The target is a ferredoxin from Bacillota.

Target sequence: MGKVLLVNHLRCVGCGTCEVVCSLVHEGICSPVLSRIRIVRHEKKGYHIPITCASCEKAPCIEACPMEAIQKDKETGGVILHQDQCIGCKQCIQSCPFGHINFNFEKGTAFKCDLCQGDPQCVKFCWTQAISFTSLDAAIDAKRQTFADRIMKELKQET

Starting nanobody, numbered, like the target, sequentially from the first residue shown: QVQLVESGGGLVQAGGSLRLSCAASGYTSSIRNMGWFRQAPGKEREGVAAMLLREGIPLYADSVKGRFTISRDKGKNTVYLQMDSLKPEDTATYYCAAPTRPSPYYPKPHWGQGTQVTVSS

The predicted pose of the binder on its target:
Amino acid sequence: MGKVLLVNHLRCVGCGTCEVVCSLVHEGICSPVLSRIRIVRHEKKGYHIPITCASCEKAPCIEACPMEAIQKDKETGGVILHQDQCIGCKQCIQSCPFGHINFNFEKGTAFKCDLCQGDPQCVKFCWTQAISFTSLDAAIDAKRQTFADRIMKELKQET
Amino acid sequence: QVQLVESGGGLVQAGGSLRLSCAASGYTSSIRNMGWFRQAPGKEREGVAAMLLREGIPLYADSVKGRFTISRDKGKNTVYLQMDSLKPEDTATYYCAAPTRPSPYYPKPHWGQGTQVTVSS
Repeated sequence: MGKVLLVNHLRCVGCGTCEVVCSLVHEGICSPVLSRIRIVRHEKKGYHIPITCASCEKAPCIEACPMEAIQKDKETGGVILHQDQCIGCKQCIQSCPFGHINFNFEKGTAFKCDLCQGDPQCVKFCWTQAISFTSLDAAIDAKRQTFADRIMKELKQET
Repeated sequence: QVQLVESGGGLVQAGGSLRLSCAASGYTSSIRNMGWFRQAPGKEREGVAAMLLREGIPLYADSVKGRFTISRDKGKNTVYLQMDSLKPEDTATYYCAAPTRPSPYYPKPHWGQGTQVTVSS
């Protein structure tokens, strides 16, 4: 069973290092708009939420692609989009329930996270450890612990 | 084994029209969709159009919407690409593709040999 990206948004400070490194590795330039991982920012409320691929078991983007440009990687379990097979129809973008898949208007193709073929650079460079790469079982346990910690923090803040 | 044969390429002046065809032969029972890609010298291959053969639904790249029309012969594995209002930027080798997916891990694309389209100014 492969590893997945796990996001703990409570640790994210919105620095954008993950976006810079992701775009550099995939596109050769430091451009957050070409990053596969994207931070949704609410500056006034202080929320910073990294959005990335959920590595879906029954991936809607695979089923939506008319040219079979999207496939599962047997080694990593990641969902890979091959841009050289993409016609730019945007069906995968509309099908992703997490809004992860984006479009490169210069190239006319979609792009998405590929787990860096099992070596995700966004994890390596996230100094707050808001992004991790772990087994599904460990990811589930970590989410439960994060929720419990938040509840305990809220109880301590009662007037 | 699936074989794809493109035809209809040639030289045309800007603003002109060409019609490409692609016929699939051999073991075609697994073909559900067919599409067109193109590659200009020194550039990466890019998608142009696709046809969902059973549904008859055309899909287009943004760069060709409104100028190109993909169509099919119903009941056959043959698609056509009508190219109108051609520009010099459309100059490329045009390839037919028929993707198949024997498993979610191993899609098997089938490619034609290509047909040259040259648009002169």

All the binding effects reported here, like the structures, are computed predictions; none was measured.

The starting nanobody served as the reference at the outset. The first step combined three edits: G35I in CDR1, L59I in CDR2 and Y106W in CDR3. In the reference, Gly35 only grazed the target's Met67, Leu59 lay against Pro66 and Cys89, and Tyr106 rested on Lys74. The combination was far inferior by the score, and the reference stayed as it was. The model gave no reliable placement for the triple variant, so its contacts cannot be read, and the loss cannot be assigned to any one edit.

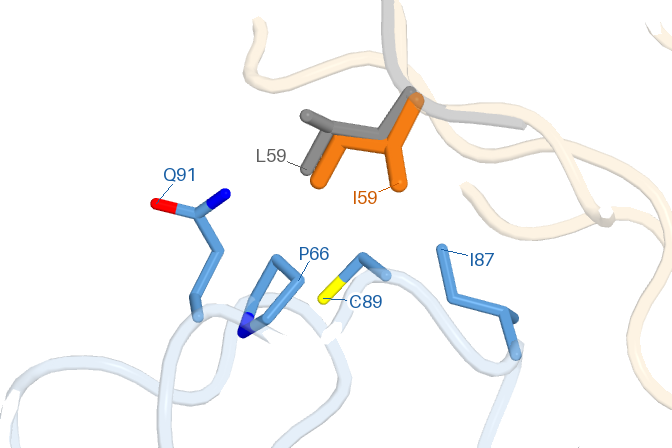
L59I, with the variant laid onto the earlier design's pose, near target residues Pro66, Ile87, Cys89 and Gln91; the old side chain is gray, the new one orange and the target's residues blue. Here and below, any dashes link polar atoms that lie close in one sampled model; some don't hold up in repeat predictions, and the text doesn't count them.

The next step made a single edit, G35P, at the CDR1 glycine that made only marginal contact with Met67. It was predicted to be harmful and was not kept. Pro35 did gain contact with Met67, but the whole binder shifted: the side chain of Asn33 lost its hydrogen bond to the backbone of Pro66, Phe37 left Ile87, and Glu44 came near Asp84, a like charge. The added local contact probably did not make up for these changes.

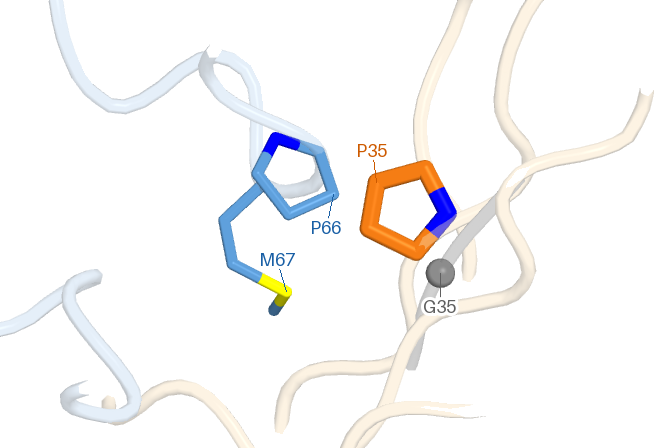
G35P, with the old binder laid onto the new pose, beside target residues Pro66 and Met67.

P104W followed, in CDR3, where Pro104 had no steady contact with the target. This edit was expected to reduce affinity, and the reference was retained. Trp104 only brushed Lys74, while the binder's Arg101 lost its salt bridge with Glu68; Ala50 picked up contact with Pro66. A large aromatic ring that finds so little surface to cover is a plausible poor trade for a lost charge pair.

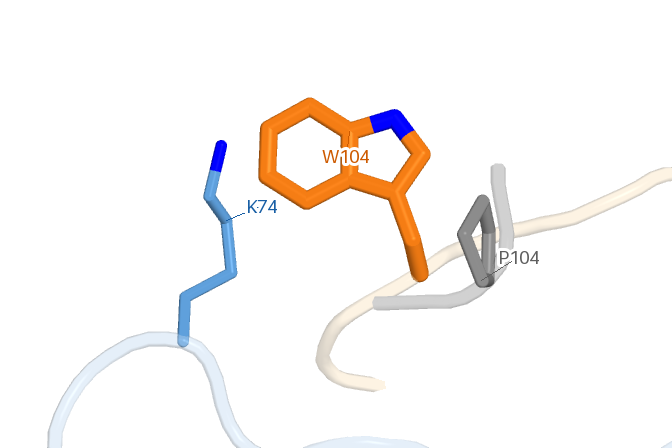
P104W in CDR3, shown with target residue Lys74.

The next edit, P99Y, was also in CDR3. Pro99 sat against Met67 and Glu68 in a target loop. The substitution was predicted to be severely harmful, and Pro99 remained. No trustworthy pose came with Tyr99, so there are no new contacts to describe; the much greater bulk of tyrosine may not fit where the compact proline sat.

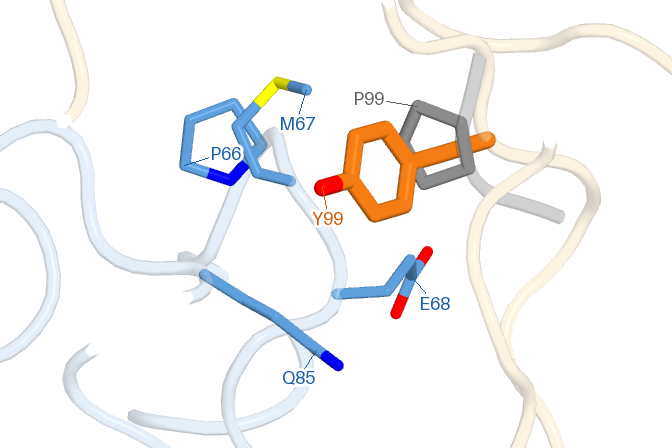
P99Y, with the variant laid onto the earlier design's pose, near target residues Pro66, Met67, Glu68 and Gln85.

Y105T came next. Tyr105, in CDR3, lay over Lys72 and Lys74. The edit was superior by the score, and the design carrying Thr105 became the reference. Thr105 made only slight contact with the two lysines, while Ala50 gained contact with Pro66. The improvement came despite a smaller contact at the edited position, which suggests that the tyrosine's coverage of the lysines was worth little.

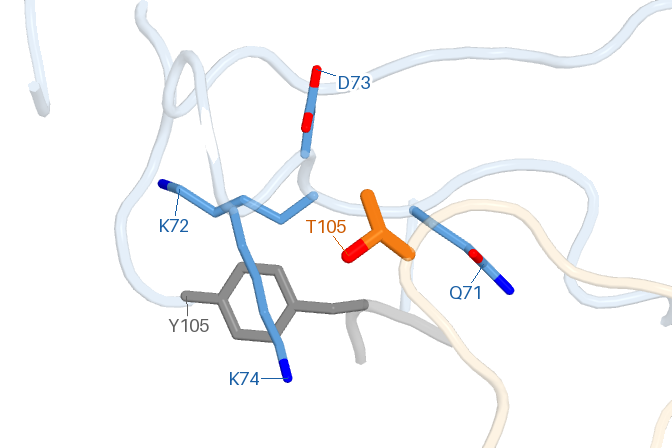
Y105T, shown with target residues Gln71, Lys72, Asp73 and Lys74.

In the following step, L59V shortened a CDR2 side chain that now touched Pro66, Cys89 and Gln91. It was expected to reduce affinity greatly, so Leu59 was kept. The variant had no dependable pose. Valine is smaller than leucine and would probably fill this largely nonpolar contact less well.

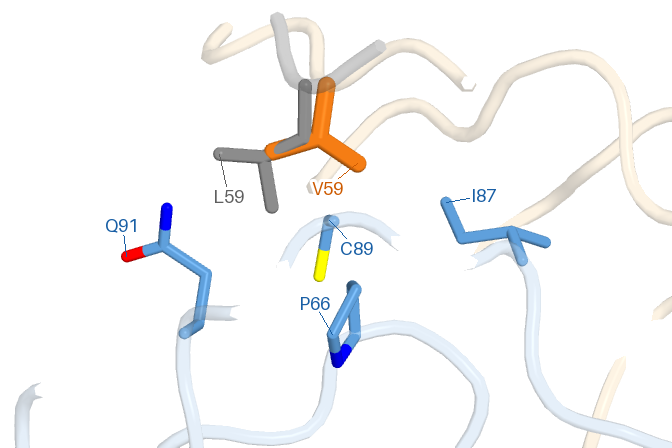
L59V in CDR2, shown with target residues Pro66, Ile87, Cys89 and Gln91.

A50V then enlarged a small CDR2 residue that rested on Pro66. By the score the variant was inferior, and Ala50 stayed in the reference. Val50 nevertheless reached Met67 and Ile87 as well as Pro66. The listed contacts do not explain the loss.

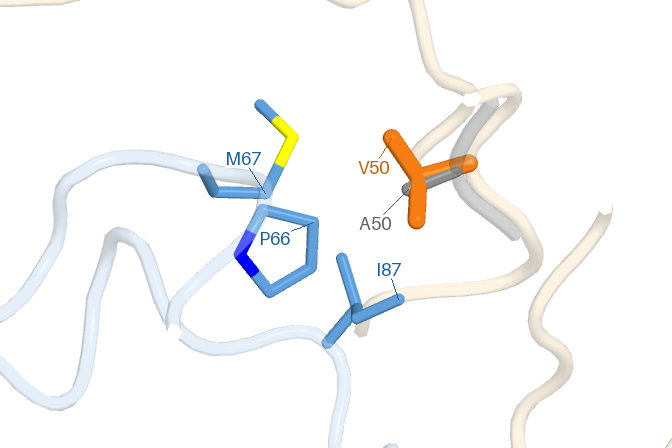
A50V in CDR2, shown with target residues Pro66, Met67 and Ile87.

The next step returned to position 105 with T105W, replacing a threonine that made only light contact with Lys72 and Lys74. The edit was predicted to be harmful, and Thr105 was retained. Trp105 packed against Ile62 and Lys72, and its backbone formed a hydrogen bond with the backbone of Lys72. These contacts did not translate into a better prediction, which again suggests that a large aromatic residue is a poor match for this position.

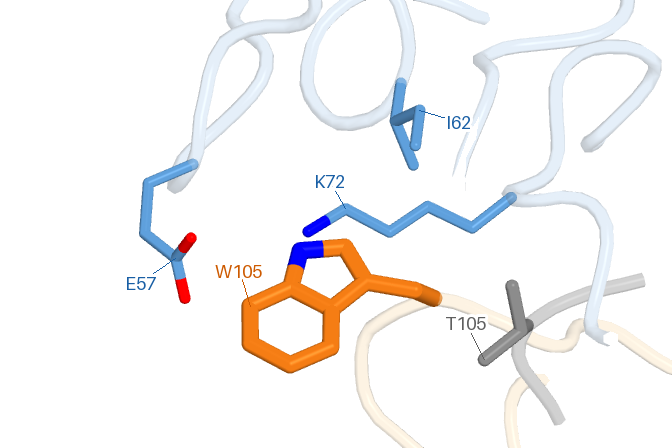
T105W, with the old binder laid onto the new pose, near target residues Glu57, Ile62 and Lys72.

N33L replaced the CDR1 asparagine, whose side chain hydrogen-bonded to the backbone of Pro66 and also packed against that residue. The edit was far inferior by the score and was dropped. No reliable pose was obtained. Leucine's side chain cannot make the hydrogen bond, and losing it is a likely part of the cost.

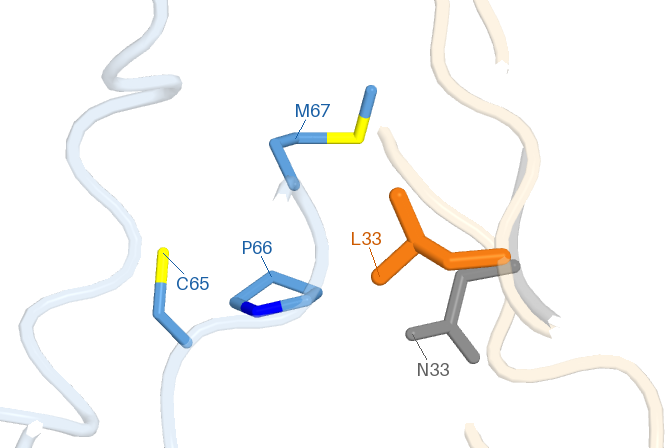
N33L, with the variant laid onto the earlier design's pose, near target residues Cys65, Pro66 and Met67.

Three CDR3 edits were then made together: Y106R, P107Y and P109L. Tyr106 contacted His82, and its backbone hydrogen-bonded to Gln71; Pro107 lay on Gln71, and Pro109 on Gln85. The set was expected to enhance affinity, and all three edits were carried into the new reference. Arg106 made no steady contact, Tyr107 covered both Glu68 and Gln71, and Leu109 kept the contact with Gln85. The broader reach of Tyr107 may have contributed, but the step does not show which edit mattered.

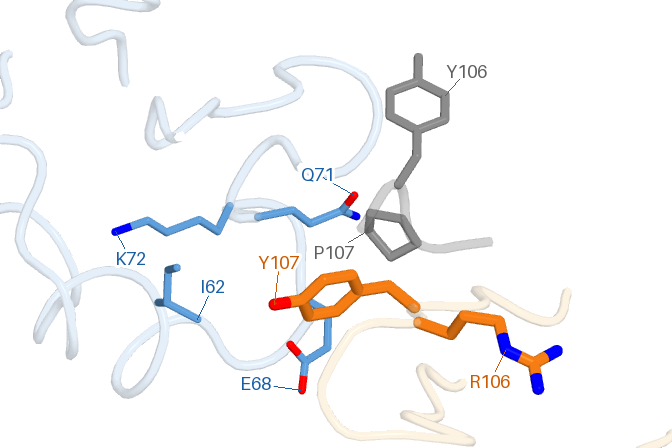
P107Y and Y106R, with the old binder laid onto the new pose, near target residues Ile62, Glu68, Gln71 and Lys72.

The next step joined T105Y, Y107P and L109P, restoring the starting residues at three CDR3 positions while leaving Arg106 in place. In the reference, Thr105 had no steady contact, Tyr107 touched Glu68 and Gln71, and Leu109 touched Gln85. The combination was predicted to be strongly harmful, and none of it was kept. Tyr105 again covered Lys72 and Lys74, and Pro107 still reached Glu68 and Gln71, but Pro109 only skimmed Gln85. That weaker contact may be one part of the loss; the edits cannot be separated.

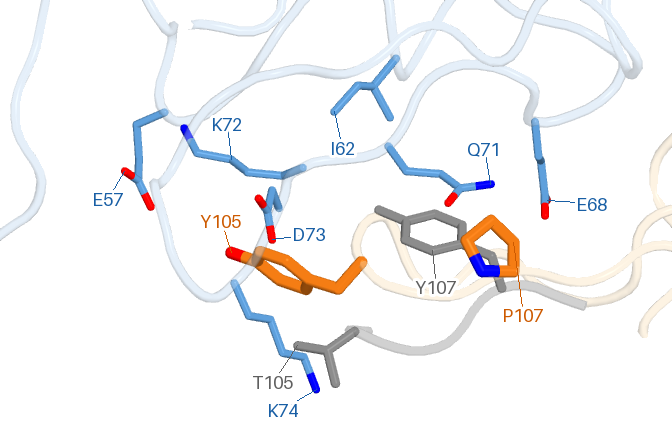
Y107P and T105Y, shown with target residues Glu57, Ile62, Glu68, Gln71, Lys72, Asp73 and Lys74.

L59V was then tried alongside Y107F and L109Y. Leu59 touched Pro66, Cys89 and Gln91, Tyr107 lay on Glu68 and Gln71, and Leu109 met Gln85. Together the edits were inferior by the score, and the reference did not change. Val59 contacted Pro66, Ile87 and Cys89 but no longer Gln91; Phe107 kept its predecessor's contacts; and the side chain of Tyr109 hydrogen-bonded to the backbone of Met67 while packing on Met67 and Gln85. The loss of leucine's extra bulk at position 59 is a possible factor, though this combination does not isolate it.

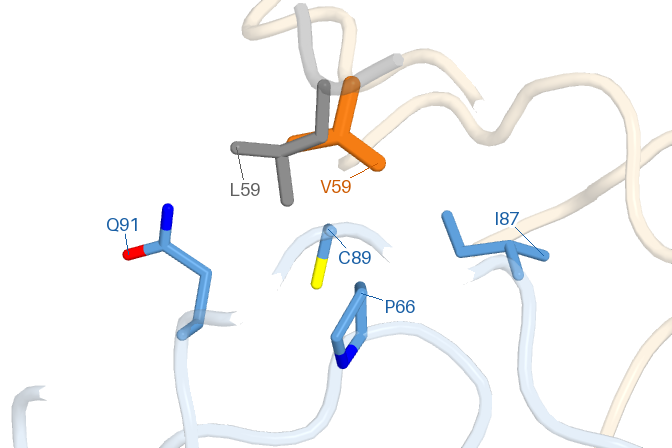
L59V, shown with target residues Pro66, Ile87, Cys89 and Gln91.

A50V was repeated against the current reference, where Ala50 still rested on Pro66. This time it was predicted to be harmless, with a score about level with the reference, and Ala50 was kept. Val50 again touched Pro66, Met67 and Ile87, and Phe37 gained Cys86, but Leu52 and Leu59 both lost contact with Pro66. The gains and losses may roughly cancel.

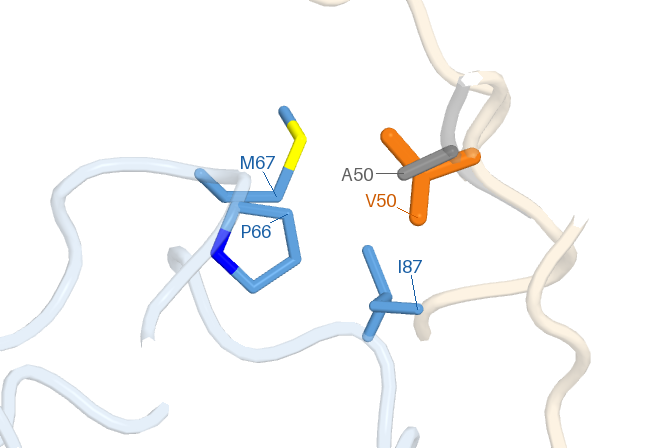
A50V in the later reference, shown with target residues Pro66, Met67 and Ile87.

Y107H followed, at the CDR3 tyrosine packed on Glu68 and Gln71. The edit was expected to enhance affinity, and His107 entered the reference. It kept both contacts and added a side-chain hydrogen bond to Glu68 and a backbone hydrogen bond to Gln71; Leu109 also gained contact with Met67. Histidine is polar and can carry a positive charge, which probably suits the acidic Glu68.

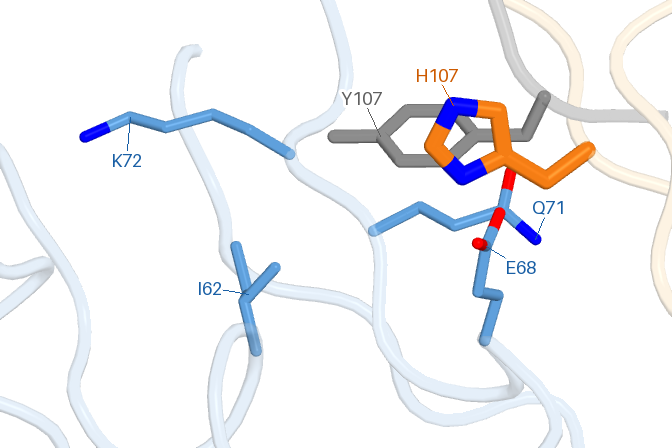
Y107H, shown with target residues Ile62, Glu68, Gln71 and Lys72.

L109H then replaced the CDR3 leucine that packed on Met67 and Gln85. The variant was inferior by the score, so Leu109 remained. The side chain of His109 hydrogen-bonded to Gln85 and to the backbone of Met67 and Glu68, and Arg101 gained a salt bridge with Glu63. However, the backbone of His107 lost its hydrogen bond to Gln71, and Lys65 came near Lys90, a like charge. Those changes, together with the loss of leucine's nonpolar packing on Met67, may have outweighed the new polar contacts.

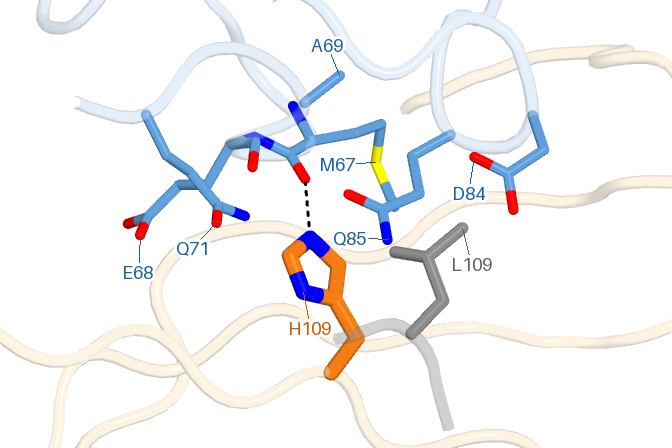
L109H, shown with target residues Met67, Glu68, Ala69, Gln71, Asp84 and Gln85.

A further step combined L59P, A97Y and L109I. Leu59 touched Pro66, Cys89 and Gln91, Ala97 in CDR3 just met Met67, and Leu109 packed on Met67 and Gln85. The trio was predicted to be severely harmful and was rejected. It had no dependable pose, so neither its contacts nor the share of each edit can be judged.

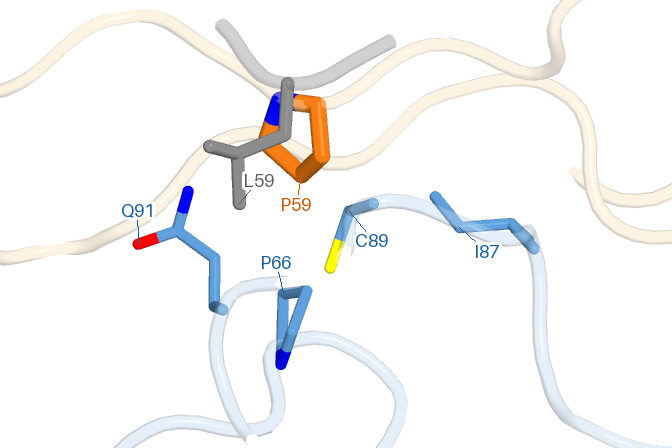
L59P, shown with target residues Pro66, Ile87, Cys89 and Gln91.

The best design overall was therefore the reference set by Y107H. It differs from the starting nanobody by Y105T, Y106R, P107H and P109L, and was far superior to it by the score.

Final nanobody: QVQLVESGGGLVQAGGSLRLSCAASGYTSSIRNMGWFRQAPGKEREGVAAMLLREGIPLYADSVKGRFTISRDKGKNTVYLQMDSLKPEDTATYYCAAPTRPSPTRHKLHWGQGTQVTVSS

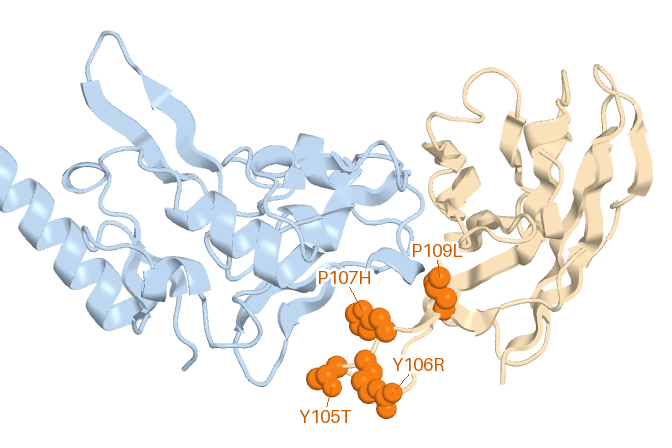
The whole final complex, with the target pale blue, the binder pale orange and the side chains that differ from the start shown as orange spheres.

For this target, the predictions favor a nonpolar center framed by polar and charged contacts. Leu59 covers Pro66, Cys89 and Gln91, and no replacement improved on it; valine alone was strongly unfavorable, while isoleucine and proline were tried only in combinations. Asn33 suits the backbone of Pro66, where a side chain able to hydrogen-bond is favored over leucine. Pro99 is best left compact beside Met67 and Glu68. Ala50 is adequate: valine added contacts but never improved the prediction.

In CDR3, histidine is favored at position 107, facing Glu68 and Gln71, and leucine at 109, against Met67 and Gln85. Histidine at 109 was worse on its own; the other replacements there were tested only alongside further edits. At 105, small threonine is favored over tryptophan and the original tyrosine. The value of Arg106 remains unresolved.

Arg32 and Arg101 pair with the target's Glu68, and Asp62 with Lys90; these matched charges look worth preserving, although none was tested directly. The main things to avoid are large aromatic residues at 99, 104 and 105, proline at 35, and any trade that adds contacts at one position while disturbing the pairings around Pro66, Glu68 and Gln71.